Side-chain swaps in a minibinder against signal peptidase I

The starting design is a 91-residue minibinder that lays its first strand alongside a strand of its target, signal peptidase I from Allochromatium.

Target sequence: MSLALVTFWRASDYRLGVDVQRFTGEPSCLPFTLFVMHMQADRPPQRGDFVVATMPDSGLPLGARPGARILKRIAGVPGDQIRIEGTELYINGLHRDRLWLAKSLPGKQPGDFDLDLTLADGQYFLLGSTQESFDSRYWGPIHREAIRGYAHPLF

Starting design: QRYPEEVDRRFDLNDDGFPAGVVEIPFTKPPGTELIVRVTRRRDADGNPLLIVEFEFRRDDRVERWYVVFRVEDGVLTLRVTSDDPEAFFQ

The predicted pose of the binder on its target:
Amino acid sequence: MSLALVTFWRASDYRLGVDVQRFTGEPSCLPFTLFVMHMQADRPPQRGDFVVATMPDSGLPLGARPGARILKRIAGVPGDQIRIEGTELYINGLHRDRLWLAKSLPGKQPGDFDLDLTLADGQYFLLGSTQESFDSRYWGPIHREAIRGYAHPLF
Amino acid sequence: QRYPEEVDRRFDLNDDGFPAGVVEIPFTKPPGTELIVRVTRRRDADGNPLLIVEFEFRRDDRVERWYVVFRVEDGVLTLRVTSDDPEAFFQ
Repeated sequence: MSLALVTFWRASDYRLGVDVQRFTGEPSCLPFTLFVMHMQADRPPQRGDFVVATMPDSGLPLGARPGARILKRIAGVPGDQIRIEGTELYINGLHRDRLWLAKSLPGKQPGDFDLDLTLADGQYFLLGSTQESFDSRYWGPIHREAIRGYAHPLF
Repeated sequence: QRYPEEVDRRFDLNDDGFPAGVVEIPFTKPPGTELIVRVTRRRDADGNPLLIVEFEFRRDDRVERWYVVFRVEDGVLTLRVTSDDPEAFFQ
């Protein structure tokens, strides 16, 4: 092992993230294979940022445990109008995405996630990159304090 | 829109809501440097996939480069960190 390996294993705010499944050609939920993580949240998120955040308690029977670390894109920032009607998501009046209500969400119907709000200061609306993403479409906005860092895709 | 036809799909949140199988490699960015990351896809002499990640740290009149080389052989991922020309290790 070279000294360079020791340098890369030292504690820091930066991480090189490698999605091993995607690198080996297996299916993955991320739209990128290689990314730099900066685990510092001093600046406020901007629309389009990929953030590393803490999973909220959704109360739903599926998904990751509350407090788990997630990586999602900022789709809504303070002042944005978020509207969900049935299965359709609108941000600032423009159609943005849809809800995919499968049997894996027992008892949920179009309308159960209806939402019409303007994001308050410190509120952010997160979207993942796949249809199957468990994100703000189902558990609403997250608080600024839940955002722990940023991911910058390389490849 | 009507309820979509059932798709037997798990919510793909990874084990803890973070992408499954993500390997994290900590590194230090020296203060006052600009970091440029370049990725090159190659194959070694045996045809195994290589991913060469070049970290270039710039400060005024000085440039320092480090490499992380990922290699997959028979489904096994290995990596090496070096300041030497990485292609020499896999030619």

Binder Gly21, Val23, Ile25 and Phe27 form backbone hydrogen bonds with target Val20, Val18, Leu16 and Tyr14, respectively. The binder's other strands cover nonpolar target residues, including Phe23, Leu34 and Phe155, while a loop reaches target Arg69 and Phe134. All structures here are modeled, so every effect on binding is a prediction rather than a measurement.

Swaps are always in the binder, and each variant is compared with the parent, the best design up to that point.

1. Q: What does Leu13Tyr+Phe18Tyr+Phe27Ile do? All are loop positions. Leu13 touches target Gly63, Ala64 and Phe134; Phe18 meets target Met37, Val52 and Arg69 through Leu71; Phe27 rests against target Tyr14, Arg15, Leu16 and Val36. A: The variant is predicted to bind worse, and no reliable pose emerges. Added hydroxyls or the lost ring could disturb nonpolar packing, but the effects cannot be separated.

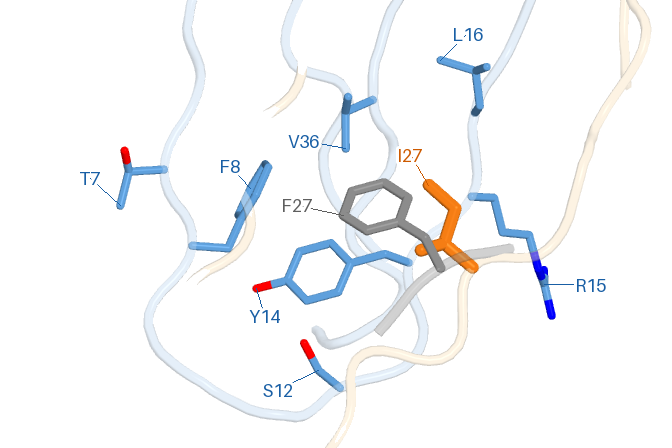
Phe27Ile near target Tyr14, Leu16 and Val36, with the old side chain gray, the new one orange and target residues blue. In every panel, a dashed line is a polar contact in that particular model; the discussion ignores those that don't recur across predictions.

2. Q: How does Asp16Thr+Ala20Ser+Phe27Asn fare? In the binder's loops, Asp16 makes a backbone hydrogen bond with target Arg69, Ala20 grazes target Gln21, and Phe27 covers target Leu16 and Val36. A: Predicted affinity decreases sharply, leaving the binder's placement uncertain. Small, polar asparagine is probably a poor substitute for phenylalanine, though the other swaps may contribute.

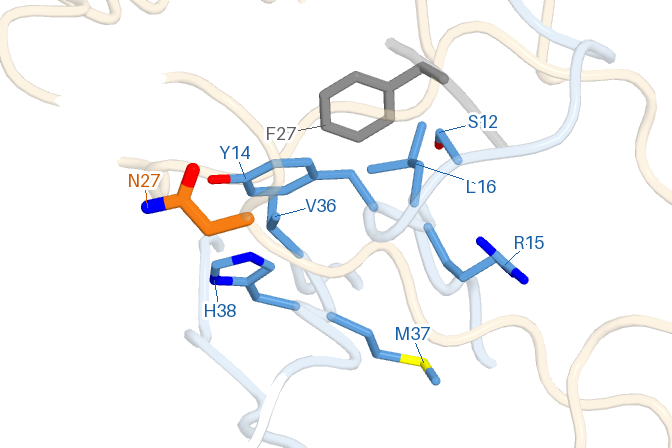
Phe27Asn overlaid on the parent's pose, near target Tyr14, Leu16 and Val36.

3. Q: Binder loop residue Lys29 lies against target Tyr14. What follows from Lys29Tyr? A: It comes out far behind in the prediction, with no dependable pose. Aromatic rings can stack, but this spot may suit lysine's flexible chain or its charge better than a rigid ring.

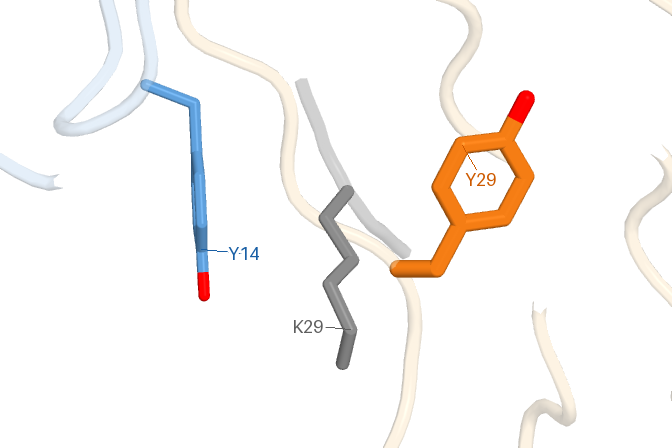
Lys29Tyr overlaid on the parent's pose beside target Tyr14.

4. Q: What about Phe27Met alone, replacing the ring that contacts target Tyr14, Arg15, Leu16 and Val36? A: The swap is computed to be strongly unfavorable, and the binder has no clear placement. Methionine is also nonpolar, which suggests that the site needs phenylalanine's flat shape as well as its hydrophobicity.

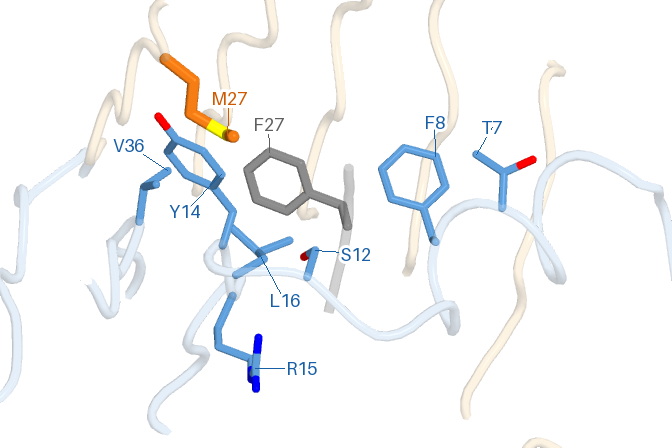
Phe27Met overlaid on the parent's pose among target Tyr14, Arg15, Leu16 and Val36.

5. Q: What is the effect of Lys29His+Val53Tyr+Val72Ile? Lys29 touches target Tyr14, Val53 in strand 3 touches target Leu34, and Val72 in strand 4 meets Phe23 and Thr24 on a target helix. A: This variant is predicted to bind much worse, and its contacts are unresolved. Enlarging both valines may crowd the interface, but no single swap can be blamed from this result.

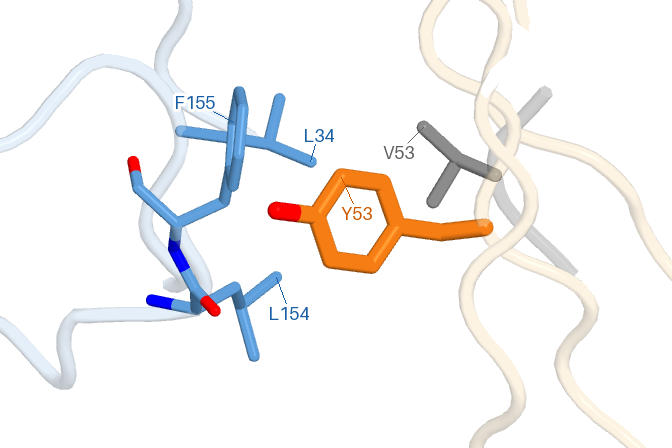
Val53Tyr overlaid on the parent's pose, near target Leu34, Leu154 and Phe155.

6. Q: Binder Val7, in a loop, only brushes target Ala102. What does Val7Tyr change? A: Predicted affinity stays about the same, so the parent is kept. Tyr7 finds no lasting contact. The pose shifts, with binder Val39 gaining target Leu154 and binder Val22 losing target Phe35. Position 7 seems to contribute little.

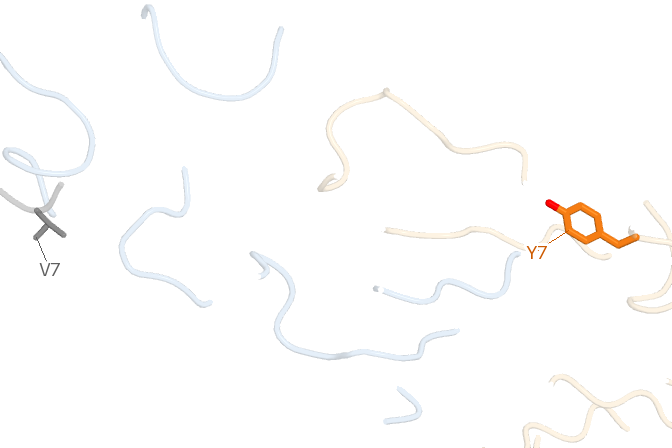
Val7Tyr with the parent overlaid on the new pose and no target residue close enough to draw.

7. Q: Phe27Tyr adds a hydroxyl to the ring lying against target Tyr14, Arg15, Leu16 and Val36. How does the complex respond? A: The swap is predicted to destabilize it greatly, and no trustworthy pose remains. Aromatic character is apparently not enough: the hydroxyl may lack room, or be buried without a hydrogen-bond partner.

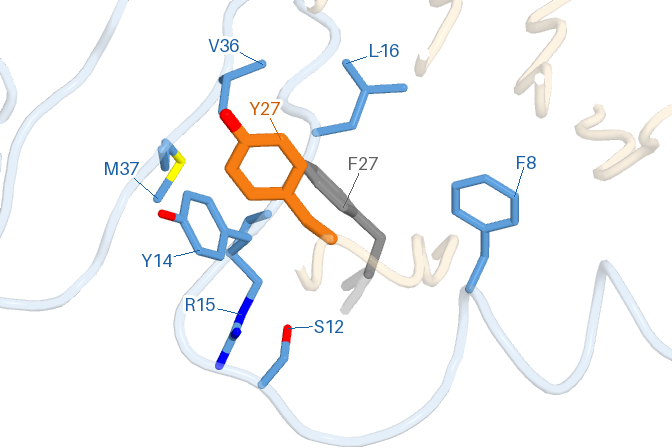
Phe27Tyr overlaid on the parent's pose, near target Tyr14, Leu16, Val36 and Met37.

8. Q: Where does Phe18Tyr+Pro26Thr+Phe27His land? Phe18 occupies the patch around target Met37 and Leu71, Pro26 in strand 1 touches target Trp9 and Arg15, and Phe27 reaches target Val36. A: It lands far behind in the prediction, without a settled pose. Each swap adds polarity to a packing residue, and removing proline also loosens the backbone; any of these could matter.

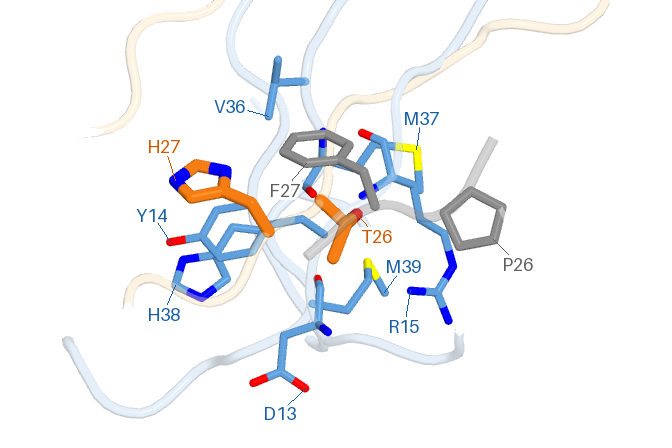
Pro26Thr+Phe27His overlaid on the parent's pose, near target Tyr14, Arg15 and Val36.

9. Q: What happens with Tyr3Asn+Val37Ala+Phe70Tyr? Loop residue Tyr3 has no consistent target contact, Val37 in strand 2 touches target Leu154, and Phe70 in strand 4 meets target Leu16, Val18 and Phe23. A: Predicted affinity decreases steeply, and the binder cannot be placed with confidence. Trimming Val37 and bringing a hydroxyl into nonpolar surroundings are both plausible causes.

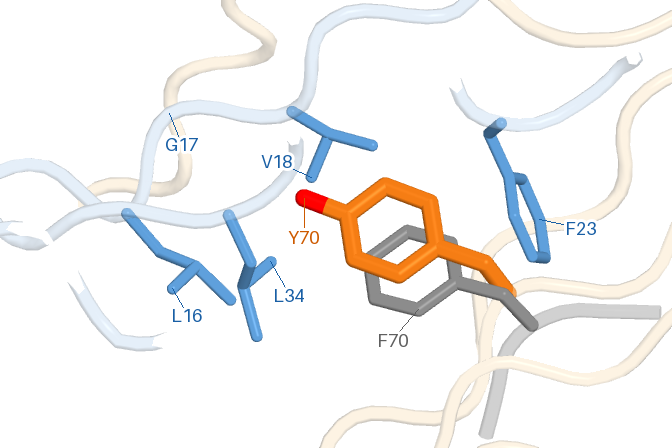
Phe70Tyr overlaid on the parent's pose among target Leu16, Val18, Phe23 and Leu34.

10. Q: Binder Ile25, in strand 1, engages target Leu16 through both backbone hydrogen bonding and packing. What does Ile25Ala do? A: It is computed to be highly unfavorable and yields no reliable pose. Alanine can make the same backbone bonds, so the pairing probably depends on side-chain packing too, and perhaps on isoleucine's preference for strands.

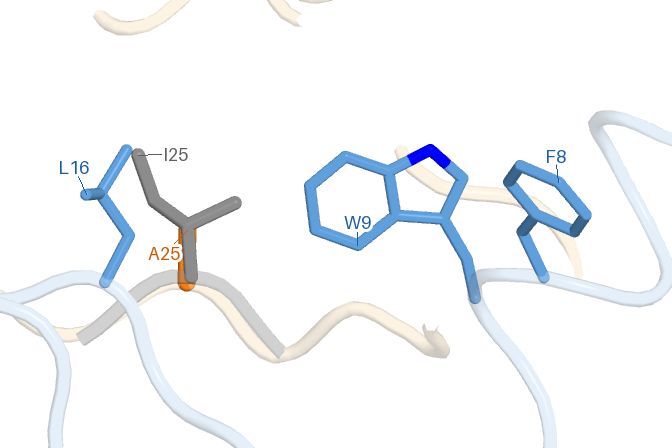
Ile25Ala beside target Phe8, Trp9 and Leu16.

11. Q: How does Val53Tyr behave alone, where the valine touches target Leu34? A: The variant is predicted to bind far worse, with no well-defined placement. Tyrosine is likely too large or too polar here. This swap could account for variant 5, although that does not show its companions were harmless.

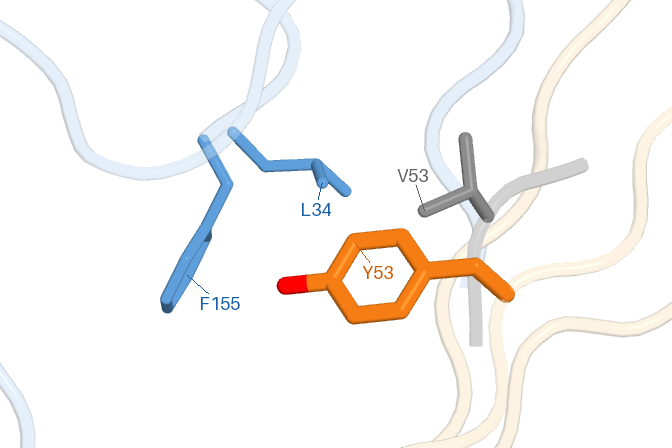
Val53Tyr beside target Leu34 and Phe155.

12. Q: Binder Arg41, in strand 2, leans on Phe155, the target's last residue. What comes of reversing its charge with Arg41Glu? A: Predicted affinity increases, and this variant becomes the parent. Glu41 only skims target Phe155, and as the pose shifts, binder Val53 loses target Leu34 and binder Val72 loses target Thr24. These contacts do not explain the gain; altered electrostatics is one possibility.

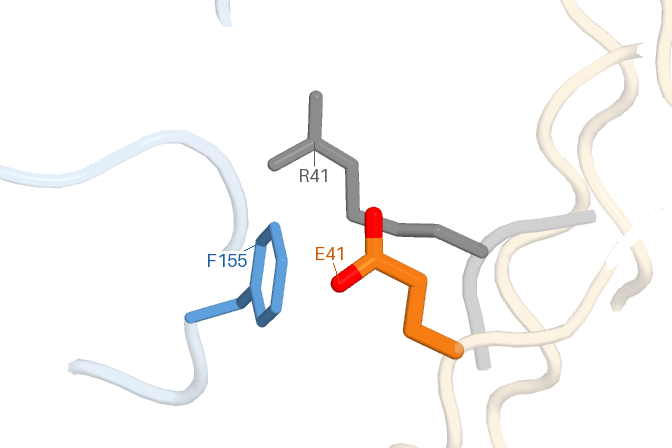
Arg41Glu beside target Phe155.

13. Q: What does Leu13Ala+Phe18Met+Phe27Leu do to this parent? Leu13 now touches target Val20, Phe18 contacts target Phe35, Met37 and Arg69 through Leu71, and Phe27 keeps its original partners. A: The set is predicted to destabilize the complex severely, leaving the pose undetermined. All the replacements are nonpolar, so lost size and shape are the likely cost, though each swap's share is unknown.

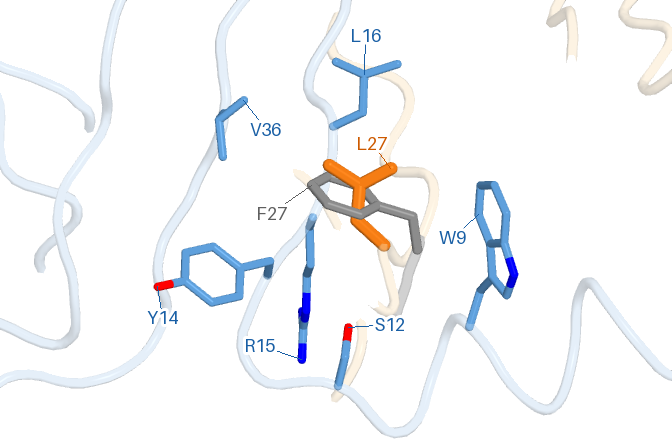
Phe27Leu among target Tyr14, Arg15, Leu16 and Val36.

14. Q: How does Phe11Met+Phe27Tyr+Lys29Met compare? Loop residue Phe11 has no persistent contact in this parent, while Phe27 and Lys29 both touch target Tyr14. A: The variant comes out far behind in the prediction and lacks a convincing pose. Phe27Tyr is the leading suspect, given its effect alone in variant 7.

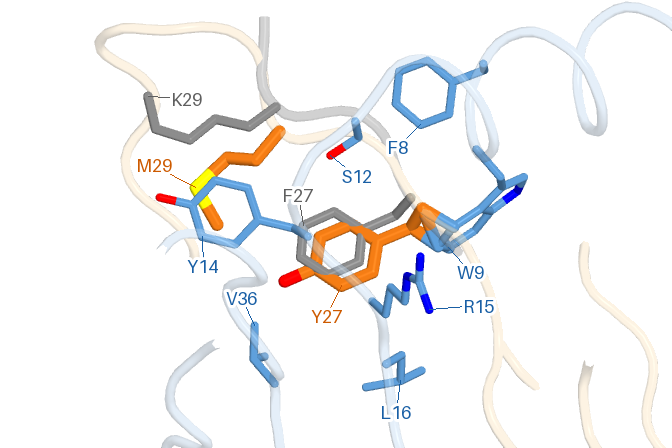
Phe27Tyr+Lys29Met near target Tyr14, Arg15, Leu16 and Val36.

15. Q: What results from Glu5Lys+Val23Leu+Pro49Leu? Val23 in strand 1 pairs with the backbone of target Val18 and touches target Val20. Neither Glu5, in a loop, nor Pro49, in strand 3, has a regular target contact. A: The variant is predicted to bind better, and all three swaps join Glu41 in the parent. In a shifted pose, Leu23 keeps the backbone bond but loses target Val20, Leu49 lightly touches target Phe23, and Lys5 remains unengaged. Replacing proline might steady strand 3, but no swap can be credited individually.

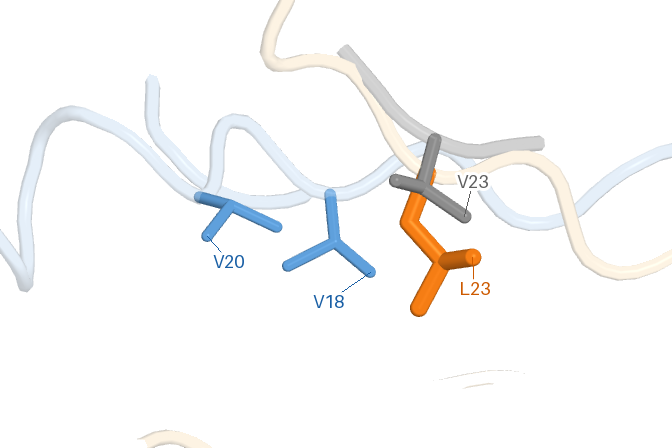
Val23Leu beside target Val18 and Val20.

16. Q: Binder loop residue Ala20 has no stable target contact in the current parent. What does Ala20Asp do? A: The swap is computed to be favorable and is carried forward. The pose moves, yet Asp20 also lacks a steady partner, so its contacts offer no explanation. Aspartate is common in turns and might help shape the loop before strand 1.

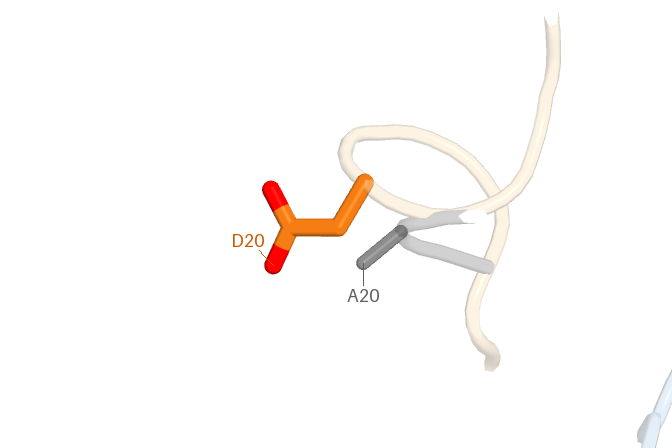
Ala20Asp, with no target residue close enough to draw.

17. Q: Binder Phe70 now reaches from strand 4 to target Leu16, Val18 and Leu34. What is the effect of Phe70Val? A: Predicted affinity decreases, and the parent stays. Val70 holds no steady contact with the target. The pose shifts to bring binder Val22 against target Asp19 and binder Glu41 against target Phe155, evidently without making up the loss. Valine is probably too short to reach the nonpolar patch.

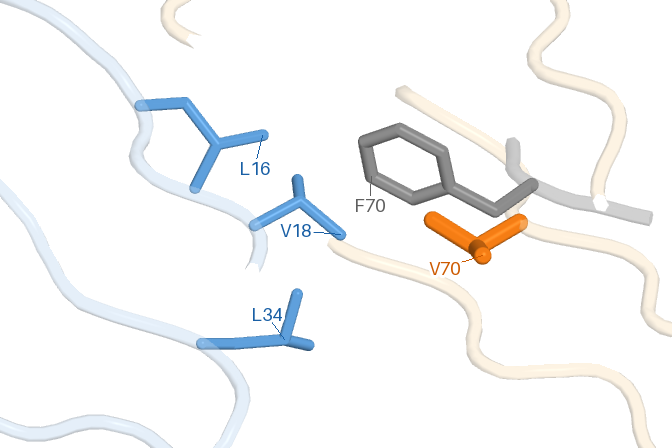
Phe70Val near target Leu16, Val18 and Leu34.

The best design overall is variant 16, which carries Glu5Lys+Ala20Asp+Val23Leu+Arg41Glu+Pro49Leu. It is predicted to bind far better than the starting design, and its interface is modeled with confidence.

Final design: QRYPKEVDRRFDLNDDGFPDGVLEIPFTKPPGTELIVRVTERRDADGNLLLIVEFEFRRDDRVERWYVVFRVEDGVLTLRVTSDDPEAFFQ

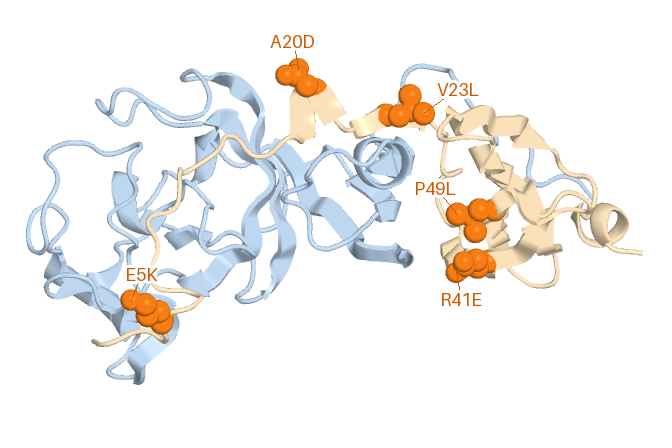
The whole final complex, with the target pale blue, the binder pale orange and side chains that differ from the start as orange spheres.

The predictions favor a binder that pairs its backbone with target Tyr14 through Val20 and surrounds that pairing with well-fitted nonpolar side chains. Single swaps give the firmest evidence, supporting phenylalanine at binder positions 27 and 70, isoleucine at 25, a compact valine at 53 and lysine at 29. In the final model, all of these but the lysine converge on target Leu16.

That model also places binder Phe18 on the patch around target Met37 and binder Leu13 against target Leu105 and Phe134. Binder Glu24 forms salt bridges with target Arg15 and Arg69, and binder Phe55, Trp66 and Val68 gather around target Phe8. These contacts suggest an acid at 24 and nonpolar residues at the rest, although none was swapped alone.

The predicted gains come from the margins: acidic residues at binder positions 20 and 41, and Lys5, Leu23 and Leu49 as a group. The predictions favor keeping those while avoiding smaller side chains at 25 or 70, tyrosine at 29 or 53, and even close substitutes for Phe27 such as methionine or tyrosine.